# A helical minibinder on a bacterial RNA polymerase sigma factor

The surface that the binder covers on this bacterial RNA polymerase sigma factor is mostly helical. It combines aromatic and aliphatic side chains with several charged groups, and takes in part of a loop. The binder has 70 residues and meets this surface mainly through its first helix, with smaller contributions from the second and third. All structures and effects on binding described here are predicted by computation, and none has been measured in a laboratory.

Target sequence: MKLEEEKELVERAKKYPEAFGELYDIYYSKIFGYILKRVADIEIAQDITSETFLKALKNLWSFRWRNIPFSSWLYRIASNEIANFFRKKKPTISIDKIAEPISNSDLLNEIIEVQELLKRHNDFLVLQKEITKLSFKYQEVIVLRFFEKKQIKEIAEILGKKEGTIKSLLHRGIKELAKFMPPDRA

Starting binder sequence: GEEEEERRRDVFATLLIFFNEARRIVRELGADEEKTEKIKERLQKLLDENAPYLKPEDIEILRKVLAGIV

Modelled complex:
């Protein structure tokens, strides 16, 4: 999608919440795929994805284009939710206030074809064991750089770190990953 | 009060995200007409159960999203 089209859609969704569904449809697969690569559980990835989009919707009015692109802002929210999960904190925006369980994943589980989601990310599942051996900070830069194909500047914006820090984390993360992988002898 | 308005916004946002998830699943996974109607029936029940916590305009928005699930 062109940047101008994305801006128009985001501004419309700020005024008309029903328009948020278009942003959801555009970004769902990318955000879910990113989260799934970070956590190792489809049901947990589904929950974190839902929380990511919920927080994006609730905070959309405060989003500003001059700070970061909208896609980077979604990845930032997703990265924060992943970090919250690993610290075993409950999501900051709680659905516990709702009388009926909206987070009832039984409906989603019946509909979502696990095989289809795993098929889309099969190459990651082969590497996932090695990536999970890395410390959290290395995992997140490696996934963003090599699986999400983000440039250093965007990773810095997503994680709220300086570009030099991202370069250093990538360098050290690749070295750590190489300890668990056979060296390329070709 | 402001706490009640925050609760209403939270309920609305949560339902809106859940309805969008259901719409995507029906569209992308190719749910047949029978399964789609069962999903919509469960979503309608969820809306009805949470209606006391919603503004009328937000209920109408959720009804429109639900109707768009095909």
């Amino acid at each position: 999608m062109k940047l101008e089209e994305e801006k128009e859609l985001v501004e419309r969704a700020k005024k008309y919440p029903e328009a948020f569904g278009e942003l959801y449809d555009i970004y769902y697969s990318k955000i879910f795929g990113y989260i799934l690569k970070r956590v190792a559980d489809i049901e947990i990835a589904q929950d974190i994805t839902s929380e990511t989009f919920l927080k994006a919707l609730k905070n959309l009015w405060s989003f500003r284009w001059r700070n970061i692109p909208f896609s980077s802002w979604l990845y930032r929210i997703a990265s924060n939710e992943i970090a919250n999960f690993f610290r075993k904190k409950k999501p900051t925006i709680s659905i516990d206030k709702i009388a009926e369980p909206i987070s009832n994943s039984d409906l989603l589980n019946e509909i979502i074809e696990v095989q289809e989601l795993l098929k889309r990310h099969n190459d990651f599942l082969v590497l996932q064991k090695e990536i999970t051996k890395l410390s959290f900070k290395y995992q997140e830069v490696i996934v963003l750089r090599f699986f999400e194909k983000k440039q250093i500047k965007e990773i810095a914006e997503i994680l709220g770190k300086k570009e030099g820090t991202i370069k250093s984390l990538l360098h050290r993360g690749i070295k750590e990953l190489a300890k668990f992988m056979p060296p390329d002898r070709a | 009060g402001e706490e009640e308005e925050e609760r209403r916004r939270d309920v609305f946002a949560t339902l809106l995200i859940f309805f969008n998830e259901a719409r995507r699943i029906v569209r992308e996974l190719g749910a047949d007409e029978e399964k789609t109607e069962k999903i919509k029936e469960r979503l309608q029940k969820l809306l009805d159960e949470n209606a006391p916590y919603l503004k009328p305009e937000d209920i109408e928005i959720l009804r429109k999203v639900l109707a768009g699930i095909v």

Each round makes one or more replacements in the best design so far and is judged against that design.

## The target's aromatic side chains

Round 1 makes the replacement R24L, which is predicted to destabilize the complex severely. In the starting design, Arg24 on the binder's first helix lies against the target's Tyr24 and Tyr28 and forms a hydrogen bond with Tyr28. Leucine is shorter and has no polar group, which may explain why the variant has no reliably modelled position on the target. Arginine stays.

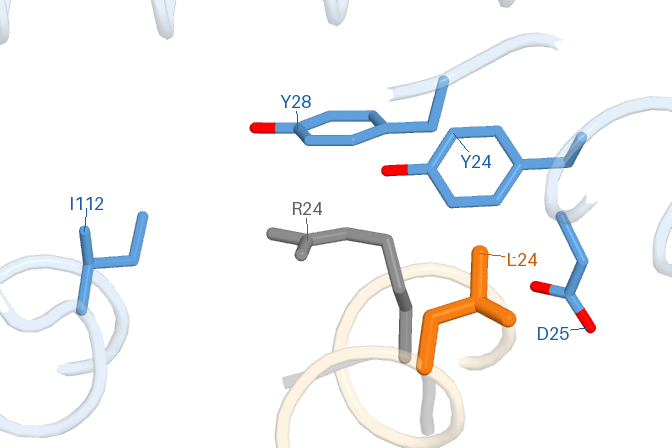
R24L is overlaid on the earlier pose, with the old side chain in gray, the new one in orange, and target Tyr24, Asp25, Tyr28 and Ile112 in blue. Throughout, dashed lines are the polar contacts of just the one model drawn; the text goes by what most predictions agree on, which may be fewer bonds.

In round 2, I17L is predicted to boost binding and is carried forward. The binder's Ile17, also on the first helix, touches target Phe20, Phe53, Leu54 and Leu57. With leucine the binder shifts, and the side chain keeps Phe53 and Leu54 while exchanging the other partners for target Tyr24 and Ser50. The two residues are isomers, so the gain probably comes from shape, with leucine branching farther from the backbone.

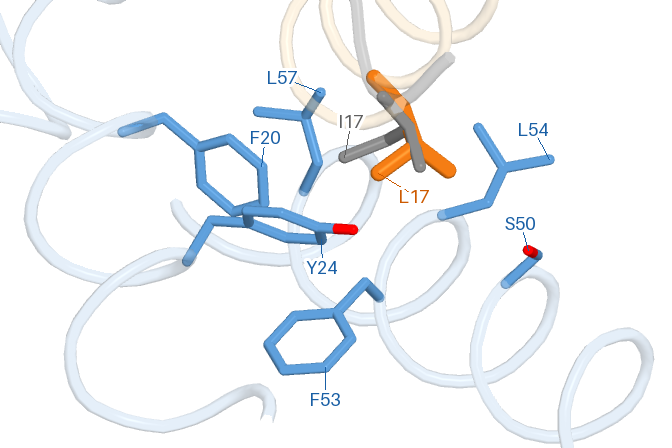
I17L is shown among target Phe20, Tyr24, Ser50, Phe53, Leu54 and Leu57.

N20I, in round 3, is predicted to stabilize the complex, and it joins Leu17 in the best design so far. The binder's Asn20 rests only on target Tyr24, whereas isoleucine, after another adjustment of the pose, also covers target Phe20 and Gly21. A nonpolar side chain seems better suited than an amide to these rings and to the space that a glycine leaves open.

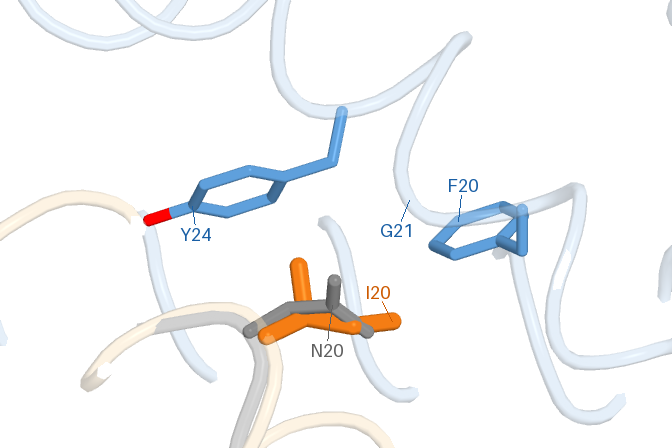
N20I is shown beside target Phe20, Gly21 and Tyr24.

Round 4 tries I20H, and binding is predicted to diminish sharply. Histidine keeps the contacts with target Phe20 and Gly21, reaches Glu18 and forms a hydrogen bond to the Gly21 backbone, while the binder's third helix gains contacts with target Pro17 and Glu18. However, the new side chain no longer touches target Tyr24. That loss, or the cost of burying a polar ring, may outweigh the additions, and Ile20 is retained.

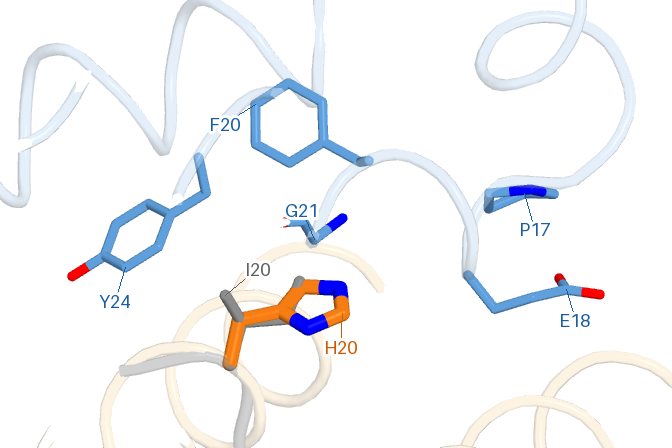
I20H appears with target Pro17, Glu18, Phe20, Gly21 and Tyr24.

## Along the binder's first helix

Round 5 combines A13E+R24L+I61V, a set that is predicted to destabilize the complex greatly and is discarded. Beforehand, the binder's Ala13 sits against target Leu57 and Lys58, its Arg24 forms hydrogen bonds to target Tyr24 and Tyr28, and its Ile61, on the third helix, touches target Glu18. The variant cannot be placed with confidence. R24L was damaging alone and could account for this, so little can be concluded about the other two replacements.

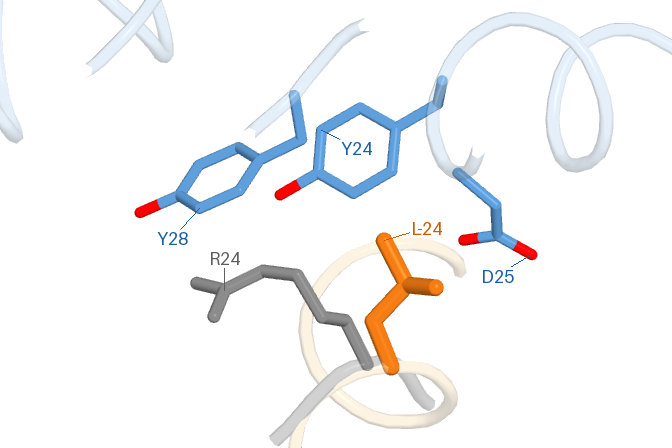
R24L from this combination is overlaid on the earlier pose near target Tyr24, Asp25 and Tyr28.

With A13G in round 6, binding is predicted to diminish steeply, so alanine remains. Glycine removes the methyl group that meets target Leu57 and Lys58, and no dependable arrangement of the complex emerges. Glycine also favors helices much less than alanine does, so both lost packing and a looser first helix are plausible causes.

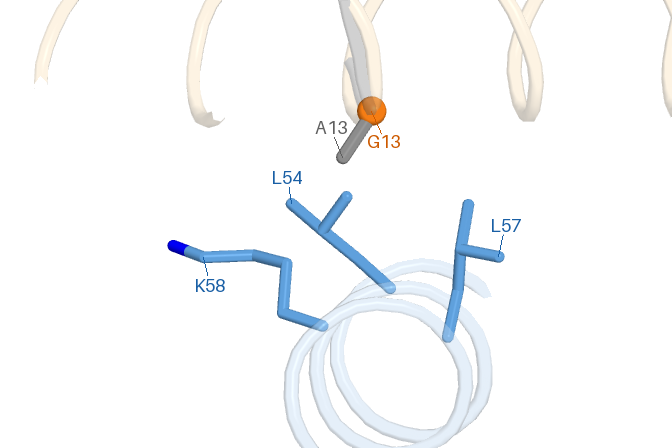
A13G is shown opposite target Leu54, Leu57 and Lys58.

Round 7 introduces L16F+L17I+I20V, which is predicted to destabilize the complex markedly and is not kept. The binder's Leu16 touches target Pro17 and Leu57, and phenylalanine adds target Phe20 and Gly21. Binder Ile17 returns to its original partners, while Val20 reaches only target Tyr24. As the binder moves, that tyrosine loses its packing with binder Glu21 and its hydrogen bond with Arg24. Giving up two earlier gains probably contributes, although the three effects cannot be separated here.

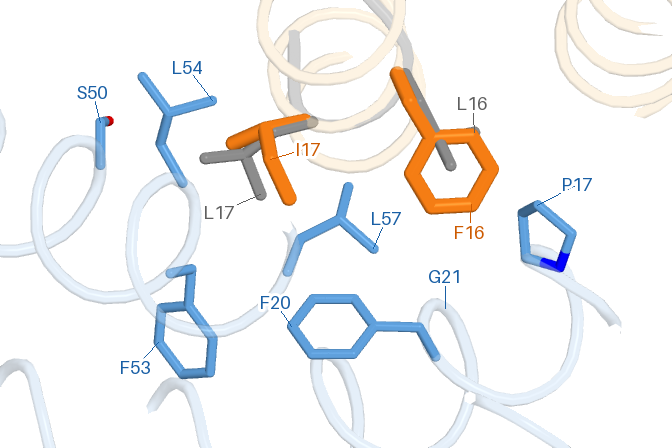
L17I and L16F are shown with the old binder overlaid on the new pose, near target Pro17, Phe20, Gly21, Phe53, Leu54 and Leu57.

R24S, the replacement in round 8, is predicted to diminish binding greatly and is dropped. Serine still touches target Tyr24, but it loses Tyr28 and makes neither of arginine's hydrogen bonds. Polarity alone appears insufficient when the side chain is too short to span both rings.

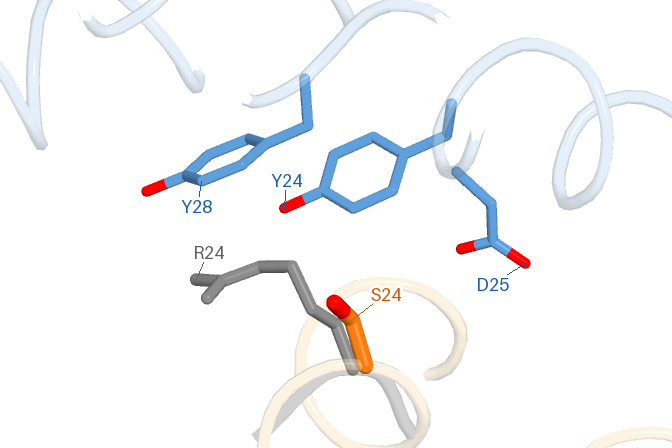
R24S is shown facing target Tyr24, Asp25 and Tyr28.

In round 9, L17F+I20F+K35R is predicted to leave binding essentially unchanged, and the best design so far stands. At binder position 17, phenylalanine keeps target Tyr24, Phe53 and Leu54 and also touches Ser50. At position 20, it keeps all of isoleucine's partners and adds target Glu18. Position 35, on the second helix, has no consistent contact with the target as either lysine or arginine. The surface seems to accommodate the two larger rings together, without a net benefit.

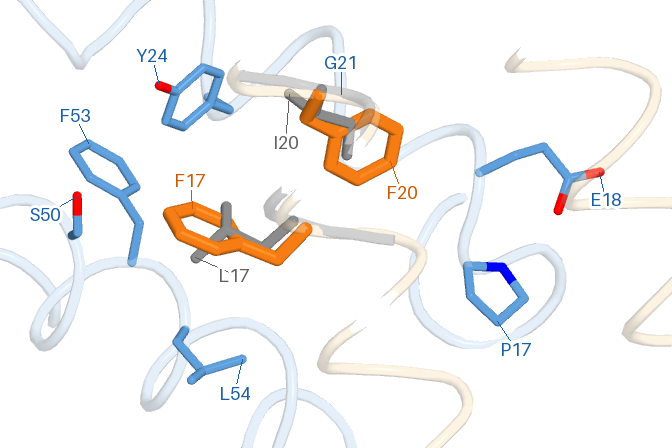
L17F and I20F appear with target Pro17, Glu18, Gly21, Tyr24, Ser50, Phe53 and Leu54.

Round 10 brings A13F+L17V+R24Q, which is predicted to destabilize the complex severely and is set aside. The modelled placement is too uncertain to assign new contacts. Phenylalanine might crowd target Leu57 and Lys58, valine might fall short of target Phe53 and Leu54, and glutamine might not reproduce arginine's hold on the tyrosines. None of these possibilities is tested in isolation.

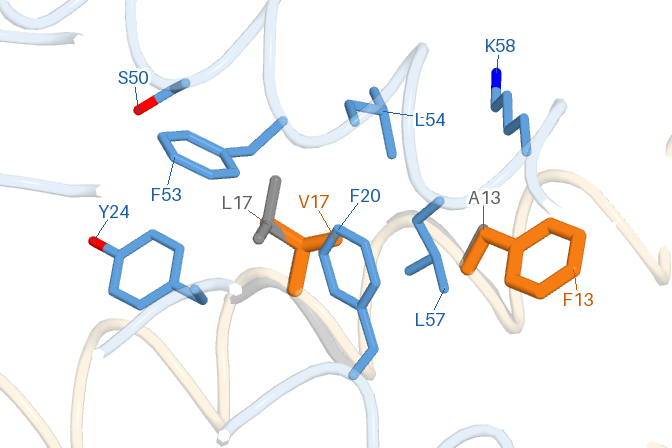
A13F and L17V are overlaid on the earlier pose among target Phe20, Tyr24, Ser50, Phe53, Leu54, Leu57 and Lys58.

Made alone in round 11, I20V is predicted to diminish binding substantially, so isoleucine is kept. Valine, one carbon smaller, stays on target Gly21 and Tyr24 but loses target Phe20. The binder shifts and picks up contacts with target Ser50, Ile102 and Ile111, which do not compensate. Taken with the asparagine, histidine and phenylalanine variants, this suggests that position 20 does best when it covers target Phe20 and Tyr24 at once.

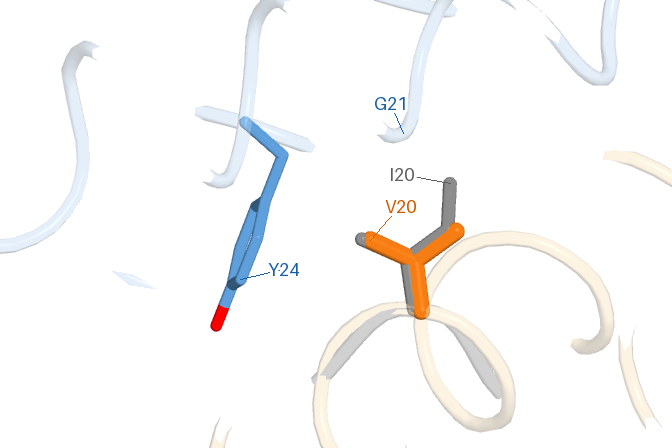
I20V is shown beside target Gly21 and Tyr24, with the old binder overlaid on the new pose.

## Around the target's Pro17 and Glu18

Round 12 tests L16N, which is predicted to destabilize the complex strongly. The binder's Leu16 offers a nonpolar surface to target Pro17 and Leu57. Asparagine still touches Leu57, but trades the packing on Pro17 for a hydrogen bond to its backbone. That bond probably fails to repay the lost hydrophobic contact and the removal of water from the amide. Leucine stays.

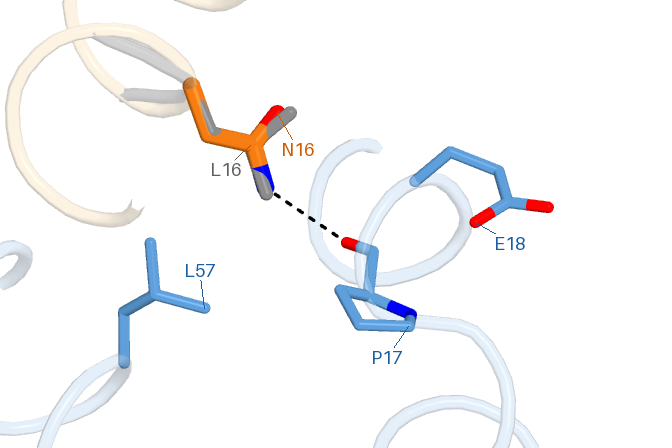
L16N is shown near target Pro17, Glu18 and Leu57, with the old binder overlaid on the new pose.

In round 13, V65Y is predicted to boost binding and becomes part of the best design so far. Val65, on the binder's third helix, only grazes target Glu18, whereas tyrosine is long enough to lie against it. The ring likely extends the covered surface, and its hydroxyl group would suit a polar neighborhood, although no hydrogen bond is modelled.

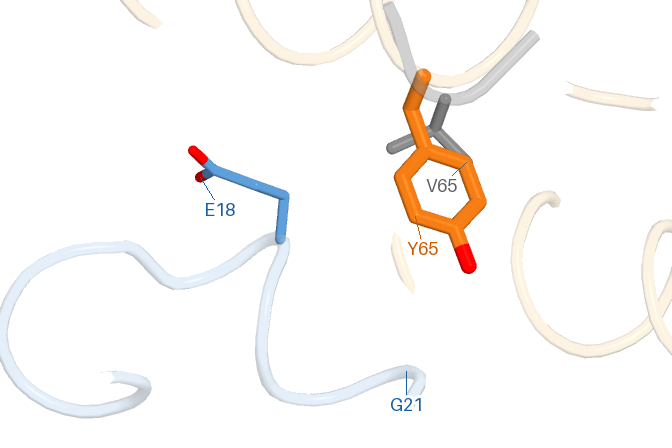
V65Y is shown next to target Glu18 and Gly21.

## Charged and polar neighbors of the first helix

R24H, in round 14, is predicted to leave the stability of the complex about the same, so it is not adopted in this round. Like arginine, histidine lies against target Tyr24 and Tyr28, but its hydrogen bond goes to target Asp25 instead of the tyrosines. Covering both rings while making a polar contact appears to matter more than which residue does so.

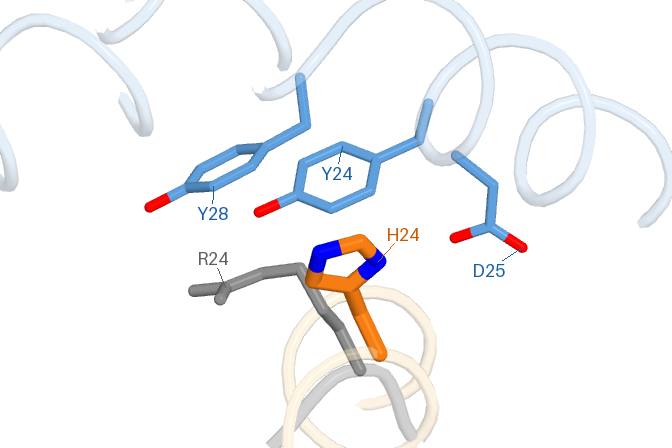
R24H is shown with target Tyr24, Asp25 and Tyr28.

Round 15 makes T14D, which is predicted to diminish binding and is not retained. The binder's Thr14 just brushes target Leu54, while aspartate forms a salt bridge with target Lys58. These contacts do not explain the decline. One possibility is that a second acid adds little, since binder Asp10 already pairs with that lysine in the starting design.

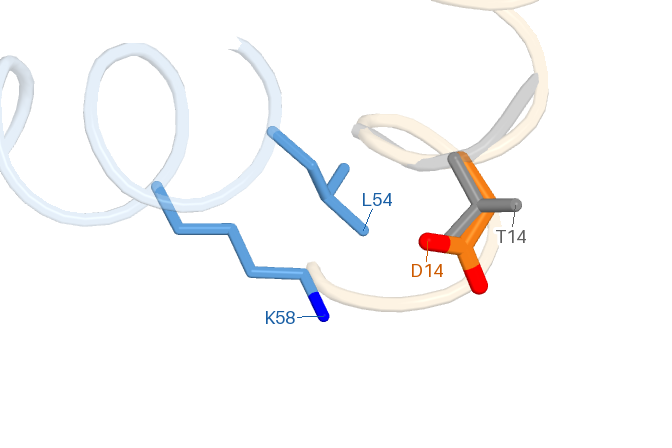
T14D is shown near target Leu54 and Lys58.

In round 16, R24E is predicted to destabilize the complex drastically, and arginine is kept. Where arginine engages both target tyrosines, the glutamate variant yields no trustworthy pose. The replacement would put a negative charge near target Asp25, which makes repulsion a reasonable inference.

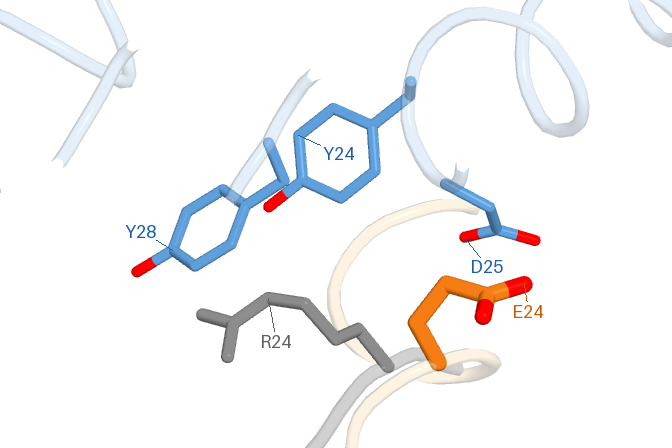
R24E is overlaid on the earlier pose beside target Tyr24, Asp25 and Tyr28.

Round 17 tries E21R, and binding is predicted to diminish sharply. Arginine preserves the binder glutamate's contact with target Tyr24 and its hydrogen bond to Ser50, and adds a salt bridge to target Glu100. The binder moves, gaining contacts with target Ile98 and Glu100, but its Arg24 loses the hydrogen bond to target Tyr28. The new salt bridge may draw the helix away from a more favorable seat. Glu21 remains.

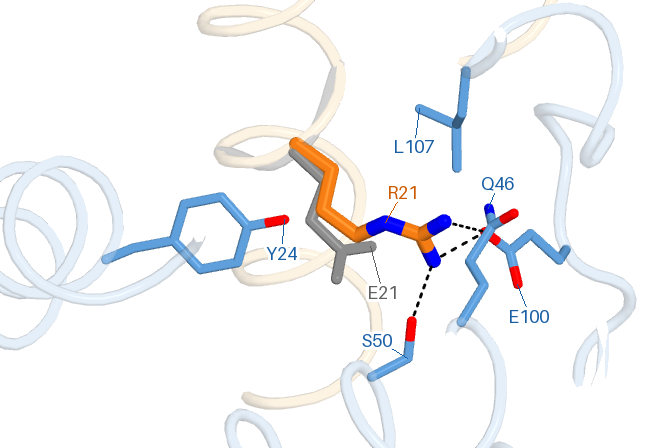
E21R is shown with the old binder overlaid on the new pose, among target Tyr24, Gln46, Ser50, Glu100 and Leu107.

Round 18 combines A13L+R24H+I61V, which is predicted to stabilize the complex, and all three replacements are kept. The binder's Leu13 retains alanine's contacts with target Leu57 and Lys58 and extends to Pro17. Its His24 covers both tyrosines and forms a hydrogen bond to target Asp25, while its Val61 touches target Glu18 as isoleucine did. The pose adjusts, and binder Leu16 parts from target Leu57. Since R24H alone was neutral, leucine's longer reach is a plausible contributor, but the gain can be assigned only to the combination.

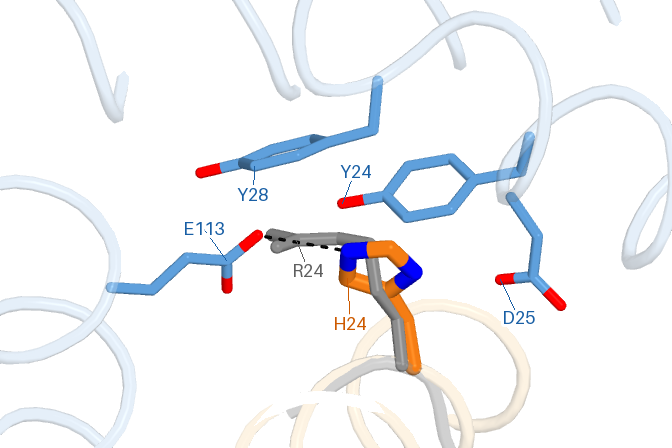
R24H from this combination is shown near target Tyr24, Asp25, Tyr28 and Glu113, with the old binder overlaid on the new pose.

## The interface as a whole

The best design overall carries A13L+I17L+N20I+R24H+I61V+V65Y. Together these replacements are predicted to boost binding greatly over the starting design, and the interface is modelled with confidence.

Final binder sequence: GEEEEERRRDVFLTLLLFFIEARHIVRELGADEEKTEKIKERLQKLLDENAPYLKPEDIEVLRKYLAGIV

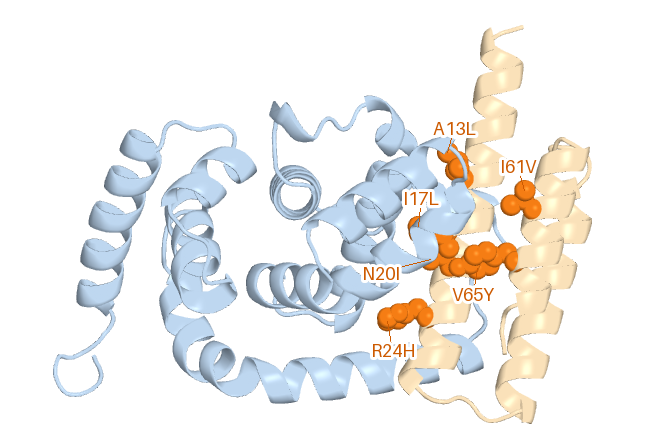
The whole final complex is shown with the target in pale blue, the binder in pale orange, and side chains that differ from the start as orange spheres.

The predictions favor a nonpolar strip along the binder's first helix, at positions 13, 16, 17 and 20. Leucine suits position 17, against target Tyr24, Phe53 and Leu54, and isoleucine suits position 20, spanning target Phe20, Gly21 and Tyr24. Phenylalanines at both are tolerated together. Position 16 favors leucine against target Pro17, and position 13 accepts alanine or, in the final combination, leucine against target Leu57 and Lys58.

Beside this strip, the predictions favor arginine or histidine at binder position 24, covering both target tyrosines and making a hydrogen bond, and tyrosine at position 65, reaching target Glu18. The favored design also keeps binder Glu21 bonded to target Ser50, binder Asp10 paired with target Lys58, and binder Arg23 and Arg27 paired with target Asp25.

The predictions argue against glycine at binder position 13, aspartate at 14, asparagine at 16, histidine or valine at 20, arginine at 21, and leucine, serine or glutamate at 24. On this surface, an added hydrogen bond or salt bridge is not expected to help if it costs the fit against the target's aromatic and aliphatic side chains.